The binder covers a mixed surface on its target, a YbaK/EbsC family protein from Collinsella tanakaei: hydrophobic side chains on helices and strands, bordered by polar and charged groups. It is a 75-residue minibinder with two helices.

Target sequence: MPYPDCDAKNLFVRDDEKRAYYLITLMGDRRVDLKEFRRRCGTRPLSLASAGDLGFIMGLESGSVTPLGLLSDEERKAAFSLDADFADDIIGAHSNDNTATVWMQAADLVRVIENHGNEARVIEL

Starting binder: MPNPENLSPEERERFRANAAEVFAAALPLYLRVKAAYELLVKNGGDPRERRLRRRSLEVLEKFMERQRRRMEALA

Here is the predicted structure of the unmutated complex.
Amino acid sequence: MPYPDCDAKNLFVRDDEKRAYYLITLMGDRRVDLKEFRRRCGTRPLSLASAGDLGFIMGLESGSVTPLGLLSDEERKAAFSLDADFADDIIGAHSNDNTATVWMQAADLVRVIENHGNEARVIEL
Amino acid sequence: MPNPENLSPEERERFRANAAEVFAAALPLYLRVKAAYELLVKNGGDPRERRLRRRSLEVLEKFMERQRRRMEALA
């Protein structure tokens, strides 16, 4: 594999008012501390978003969370947070039907999401 | 997206405009992935990497074509 074990882990979380959503992409062997993410990003209390939220906001099924799904977020409700460990690297993001992986520069993934109108940031996790 | 037949004129234009915005947002990404693929081919890059990048182009092309069709359906 030219891009070994770049299985990104994607976490889709929401605040306690169901008004803000965050898609967090990190290295597959990393764990995110949601309390620390909350402190760093100044969010309300966070929990995993439901399968219903995933479908409603991005048109994705459970188990197929992908940052490319943010291009289906018509209301731009979700913010993208990319683990800084991907900075300057190639990242793989699954297609929305989870049948293929799009390989691109991580900066280009951030840029496409920003160009769509969602908030996007690179953050140390 | 709701069924186009059930949309008000304002809703149709909103969804059409969104599809256009998505297409415009994806186009620079597509062009950069295409350029990277073409450079790999030109330089004789690893065949497996070339296939993966070609597949990435195909996925982006289909995605953008879906946005184009959506714009047409909502026109």

All complexes here are modeled, so structures and binding outcomes alike are predictions rather than measurements. Each mutant is made from, and compared with, the best binder so far, called the reference.

## Mutant 1: positions 15 and 63

Is phenylalanine 15 to valine, together with phenylalanine 63 to tyrosine, deleterious to binding?

Result: Yes, it is predicted to be severely deleterious. In the starting binder, Phe15 rests against target Glu74 and Phe63 against target Leu71. The mutant cannot be placed reliably on the target, and neither mutation can be blamed alone.

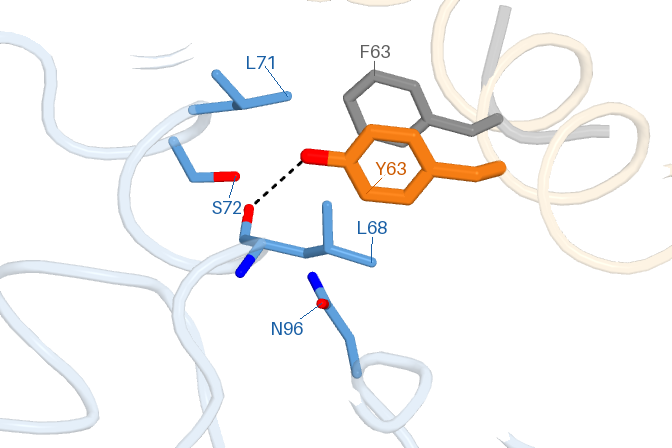
Phenylalanine 63 to tyrosine, with the old side chain gray, the new one orange, and target Leu68, Leu71, Ser72 and Asn96 blue. Dashes in these pictures mark polar contacts in a single prediction; the text goes by what most predictions agree on, which may be fewer bonds.

## Mutant 2: positions 52 and 59

What happens to binding with leucine 52 to methionine and valine 59 to methionine?

Result: It is predicted to drop sharply. On the binder's second helix, Leu52 meets target Pro2 and Tyr3, while Val59 meets target Val102. The methionines leave no convincing complex, suggesting that hydrophobicity alone is insufficient at one or both positions.

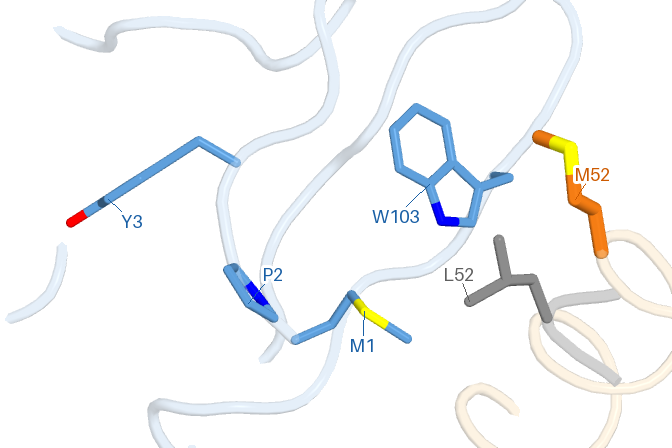
Leucine 52 to methionine, with target Pro2, Tyr3 and Trp103.

## Mutant 3: position 63

Would phenylalanine 63 to tryptophan disrupt binding?

Result: No, it enhances predicted binding. Binder Phe63 contacts target Leu71, whereas tryptophan also reaches target Leu68, so the larger ring probably fills this hydrophobic patch better. Binder Ala25 also shifts from target His116 to Leu71. This mutant becomes the reference.

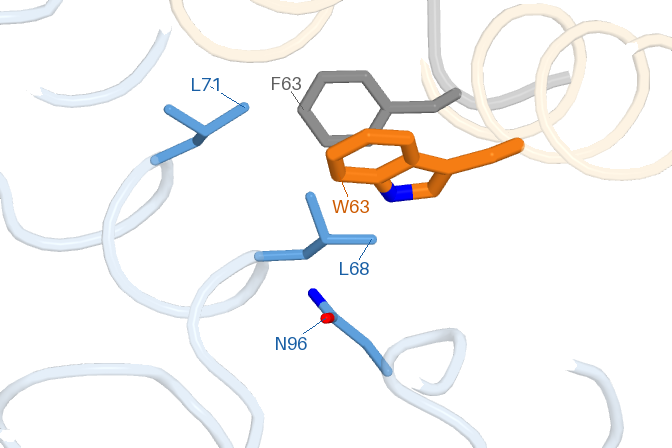
Phenylalanine 63 to tryptophan, with target Leu68, Leu71 and Asn96.

## Mutant 4: position 28

Which tag fits proline 28 to leucine: better, worse or tie?

Result: Better, by prediction. Binder Pro28 has no lasting contact, while leucine lies against target Arg111 and Val112. Binder Asn18 also gains a hydrogen bond to the backbone of target Leu71. Both the added packing and the removal of a proline from the first helix may help. The new reference carries Leu28 and Trp63.

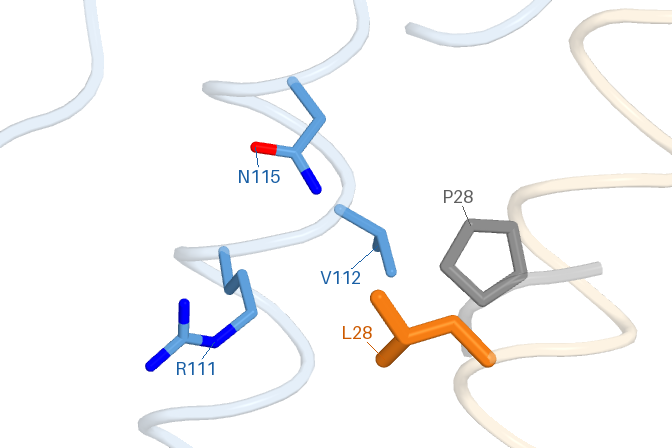
Proline 28 to leucine, with target Arg111, Val112 and Asn115.

## Mutant 5: position 63

How does predicted affinity change with tryptophan 63 to phenylalanine?

Result: Predicted affinity falls steeply. In the current reference, Trp63 spans target Leu68, Leu71, Ser95 and Asp97, whereas phenylalanine only grazes target Asn96. The smaller ring seems unable to bridge the leucines and the neighboring loop.

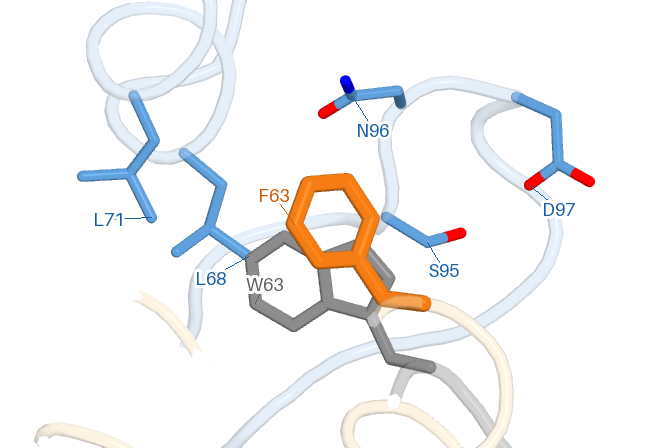
Tryptophan 63 to phenylalanine, with target Leu68, Leu71, Ser95, Asn96 and Asp97.

## Mutant 6: position 21

What's the binding verdict on glutamate 21 to arginine?

Result: Unfavorable, with much weaker predicted binding. Binder Glu21 forms a salt bridge with target Arg76 and touches target His116. The mutation puts a positive charge beside that arginine, probably turning attraction into repulsion.

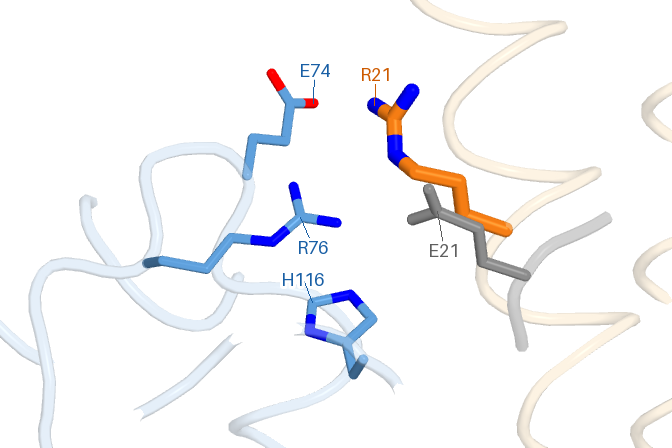
Glutamate 21 to arginine, with target Glu74, Arg76 and His116.

## Mutant 7: position 56

Is serine 56 to tyrosine deleterious to binding?

Result: Yes, the predicted loss is large. Binder Ser56 sits against target Val102 and hydrogen bonds to the backbone of target Trp103. No dependable arrangement emerges with tyrosine, plausibly because the helix passes too close to this strand to admit a ring.

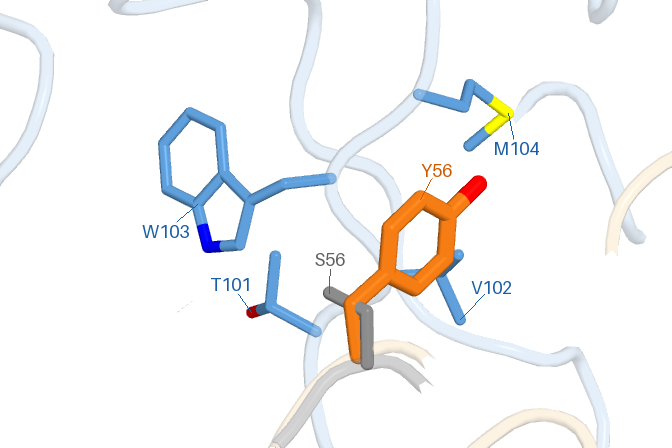
Serine 56 to tyrosine, overlaid on the reference pose, with target Thr101, Val102, Trp103 and Met104.

## Mutant 8: position 52

What happens to binding with leucine 52 to asparagine?

Result: It is expected to stay about the same. Leucine's contacts with target Pro2 and Tyr3 give way to a hydrogen bond with target Asp5 and packing against target Trp103. The new interactions may offset those lost. The reference keeps Leu52.

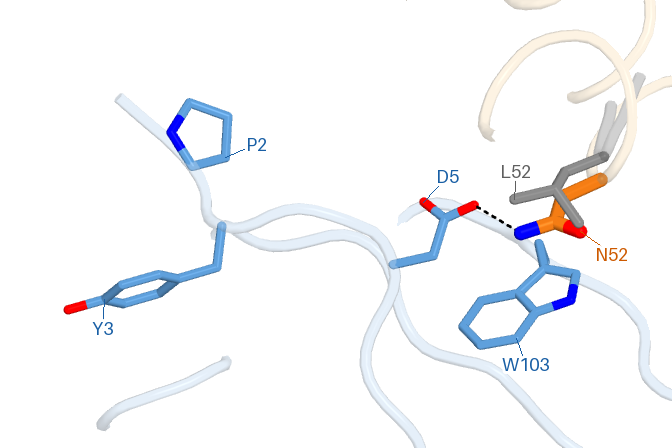
Leucine 52 to asparagine, with target Pro2, Tyr3, Asp5 and Trp103.

## Mutant 9: positions 29 and 63

Would leucine 29 to isoleucine, with tryptophan 63 to histidine, disrupt binding?

Result: Yes, modeled binding is badly disrupted. Binder Leu29 normally nestles against target Met104, Asp108 and Val112, while Trp63 covers the target's leucine patch. The mutant's placement is uncertain. Isoleucine's branching near the backbone or histidine's smaller, more polar ring could be responsible.

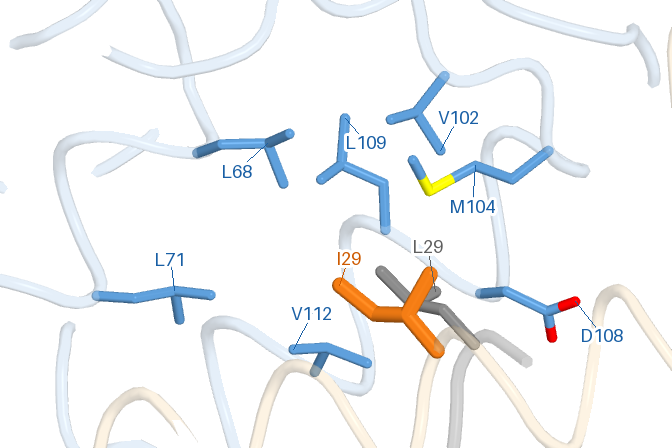
Leucine 29 to isoleucine, with target residues including Met104, Asp108 and Val112.

## Mutant 10: position 52

Is leucine 52 to glutamine better, worse or a tie?

Result: A predicted tie. Glutamine retains the contact with target Tyr3 and exchanges target Pro2 for Trp103. Its methylene groups may supply enough packing at a position that tolerates amides. The reference is unchanged.

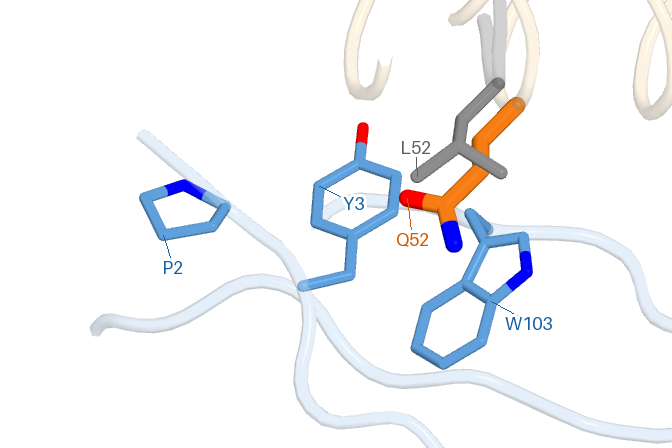
Leucine 52 to glutamine, with target Pro2, Tyr3 and Trp103.

## Mutant 11: position 18

How does predicted affinity respond to asparagine 18 to glutamate?

Result: Predicted affinity falls a long way. Binder Asn18 hydrogen bonds to the backbone of target Leu71. Glutamate lacks the amide donor and brings a negative charge near target Glu74, so the lost bond and repulsion may both contribute.

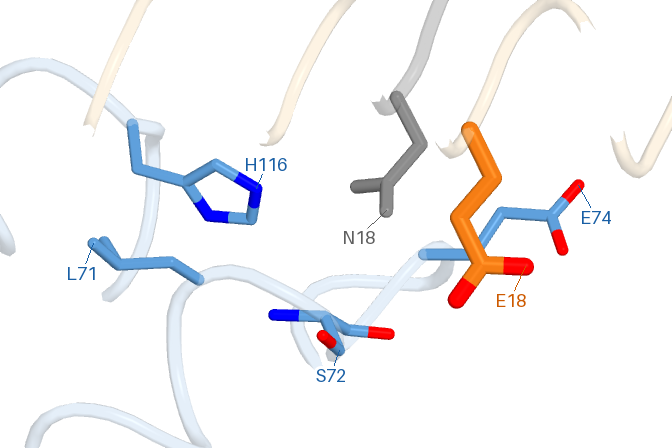
Asparagine 18 to glutamate, with target Leu71, Ser72, Glu74 and His116.

## Mutant 12: positions 29 and 33

What's the binding verdict on leucine 29 to tryptophan plus valine 33 to lysine?

Result: Unfavorable, with far weaker computed binding. Both original side chains lean on target Met104, and the mutant finds no well-defined position. Crowding by tryptophan or a charge against a hydrophobic surface could explain this, but the effects are not separated.

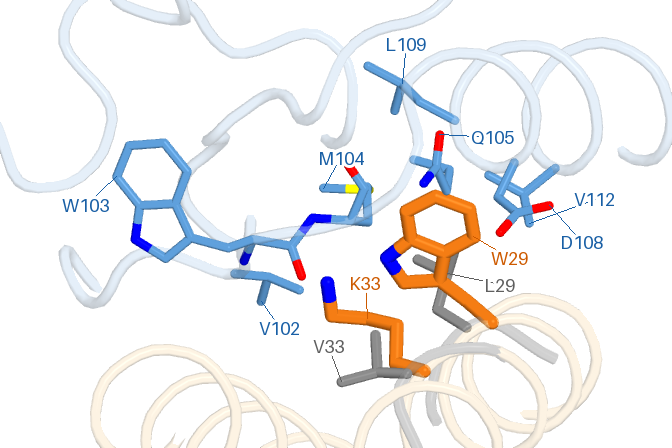
Leucine 29 to tryptophan and valine 33 to lysine, overlaid on the reference pose, with target Met104, Asp108 and Val112.

## Mutant 13: position 63

Is tryptophan 63 to tyrosine deleterious to binding?

Result: Yes, strongly so in the prediction. Tryptophan's broad packing gives way to glancing contacts with target Leu68, Leu71, Ser72 and Asn96. As with phenylalanine, an aromatic ring alone seems insufficient, pointing to the size and shape of the indole.

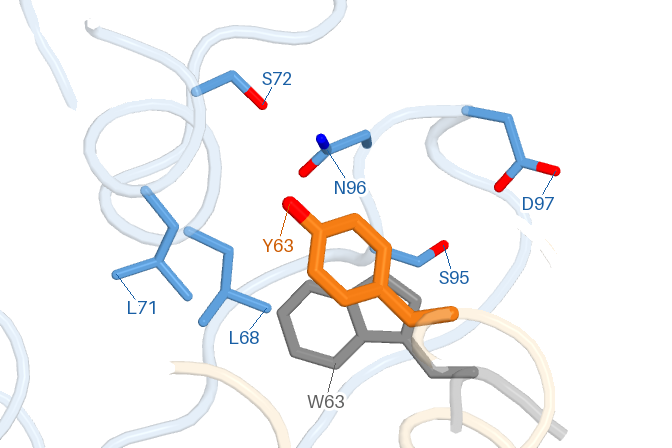
Tryptophan 63 to tyrosine, with target Leu68, Leu71, Ser72 and Ser95 through Asp97.

## Mutant 14: position 32

What happens to binding with arginine 32 to glutamine?

Result: It is predicted to go down. Glutamine still lies against target Asp108 but cannot reproduce arginine's salt bridge with it. The positive charge therefore appears to add something beyond packing.

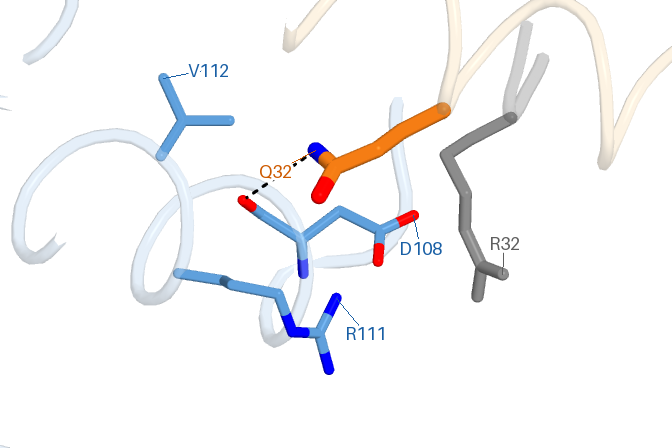
Arginine 32 to glutamine, with target Asp108, Arg111 and Val112.

## Mutant 15: position 14

Would arginine 14 to serine disrupt binding?

Result: Yes, predicted binding weakens. Either side chain merely brushes target Glu74, and binder Glu21 loses its contact with target His116. These contacts do not clearly explain the decline, though longer-range attraction to the target glutamate may matter.

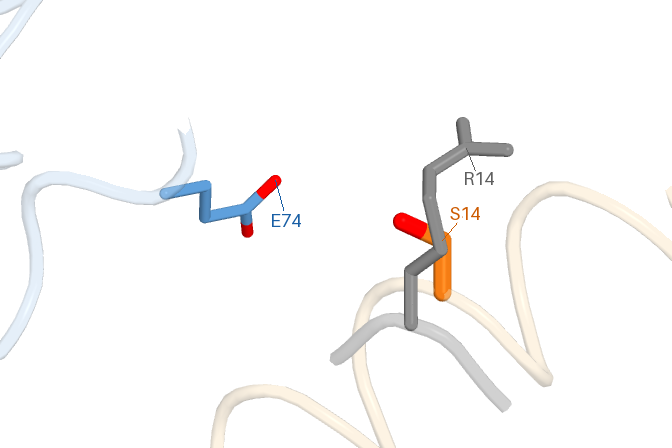
Arginine 14 to serine, with target Glu74.

## Mutant 16: positions 56 and 59

Is serine 56 to methionine, with valine 59 to tryptophan, better, worse or a tie?

Result: Much worse, as modeled. Binder Ser56 bonds to the target backbone at Trp103, and binder Val59 touches target Ala100 and Val102. Enlarging both yields no trustworthy complex. Limited space is a reasonable inference, although either mutation could dominate.

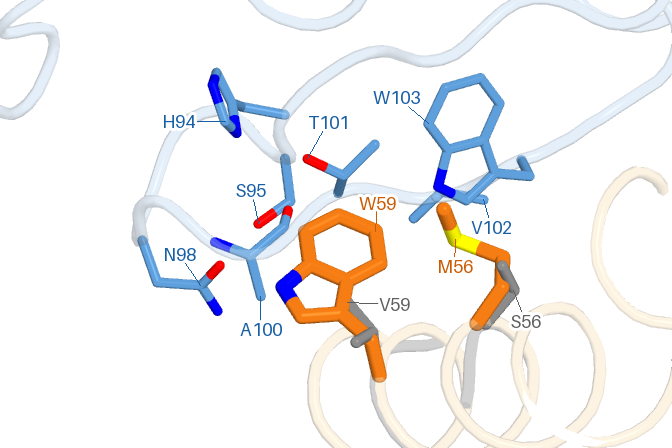
Serine 56 to methionine and valine 59 to tryptophan, overlaid on the reference pose, with target Ala100 through Trp103.

## Mutant 17: positions 13 and 53

How does predicted affinity change with glutamate 13 to arginine and arginine 53 to leucine?

Result: Predicted affinity rises. Binder Arg53 only skims the target, whereas leucine settles against target Ile90 and Trp103. Binder position 13 makes no persistent contact before or after. Better hydrophobic packing is a plausible cause, but neither mutation is tested alone. Both enter the reference.

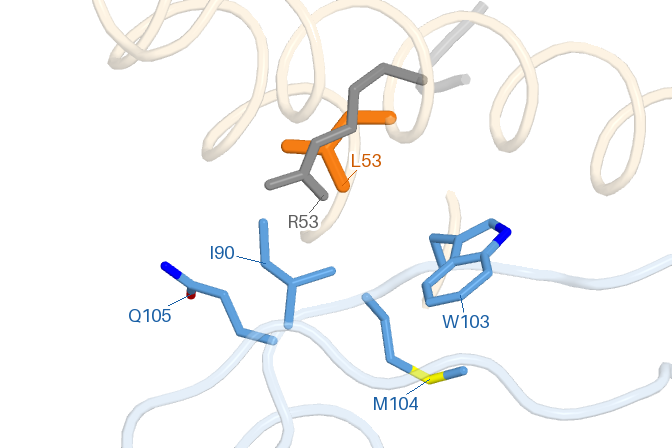
Arginine 53 to leucine, with target Ile90, Trp103, Met104 and Gln105.

## Mutant 18: positions 52 and 60

What's the binding verdict on leucine 52 to tyrosine with leucine 60 to proline?

Result: Unfavorable, with a large predicted loss. In the reference, Leu52 contacts target Tyr3 and Trp103, and Leu60 contacts target Val102. The mutant has no reliable fit. Proline may distort the second helix, though tyrosine's bulk could also contribute.

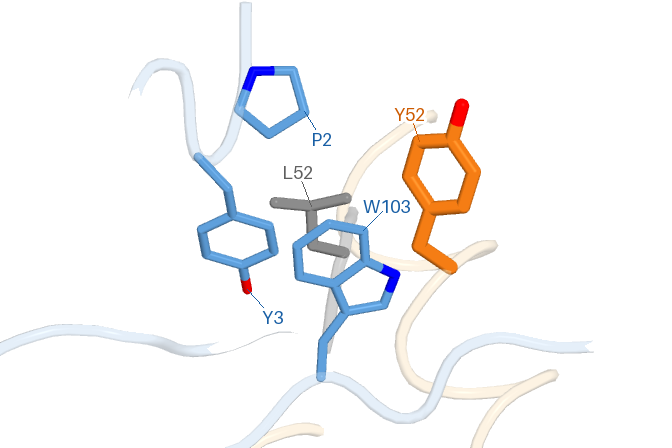
Leucine 52 to tyrosine, with target Pro2, Tyr3 and Trp103.

## Mutant 19: positions 53 and 60

Is leucine 53 to phenylalanine, with leucine 60 to alanine, deleterious to binding?

Result: Yes, it is predicted to be deleterious. Phenylalanine keeps the contacts with target Ile90 and Trp103 and adds target Met104, but alanine no longer reaches target Val102. That gap may outweigh any gain, although the separate effects are unknown. Both leucines stay.

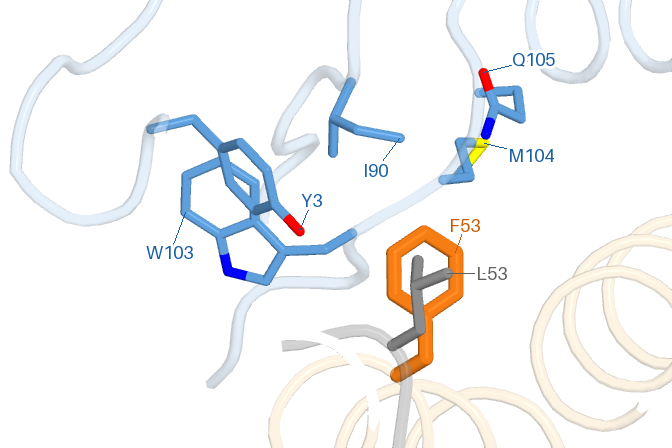
Leucine 53 to phenylalanine, with target Ile90, Trp103 and Met104.

## The final design

Mutant 17 is the best design overall, with a confidently modeled interface and far better predicted binding than the start. It carries glutamate 13 to arginine, proline 28 to leucine, arginine 53 to leucine and phenylalanine 63 to tryptophan.

Final binder: MPNPENLSPEERRRFRANAAEVFAAALLLYLRVKAAYELLVKNGGDPRERRLLRRSLEVLEKWMERQRRRMEALA

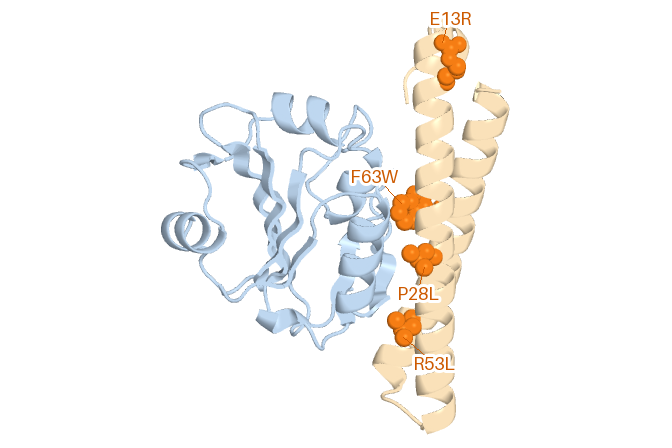
The final complex, with the target pale blue, the binder pale orange and side chains that differ from the start as orange spheres.

## What this target wants

The predictions favor hydrophobic side chains of carefully matched size. The clearest case is tryptophan at binder position 63, which covers target Leu68 and Leu71 and, in the final model, hydrogen bonds to target Asn96. Binder Leu28 and Leu29 suit the surface around target Val112. Binder Leu53 against target Ile90 and Trp103, and binder Leu60 against target Val102, extend the packing, though the evidence for positions 29, 53 and 60 comes from paired mutations.

Around this core, the predictions favor complementary polar groups. Binder Ser56 and Asn18 bond to the target backbone, binder Glu21 pairs with target Arg76, and binder Arg32 with target Asp108. Arginine is also preferred over serine at binder position 14, forming a salt bridge with target Glu74 in the final model. Binder position 52 accepts leucine, asparagine or glutamine about equally.

In the binder, the predictions argue against smaller rings at 63, bulk at 56, positive charge at 21, negative charge at 18, loss of the charge at 14 or 32, and proline within the contacting helices.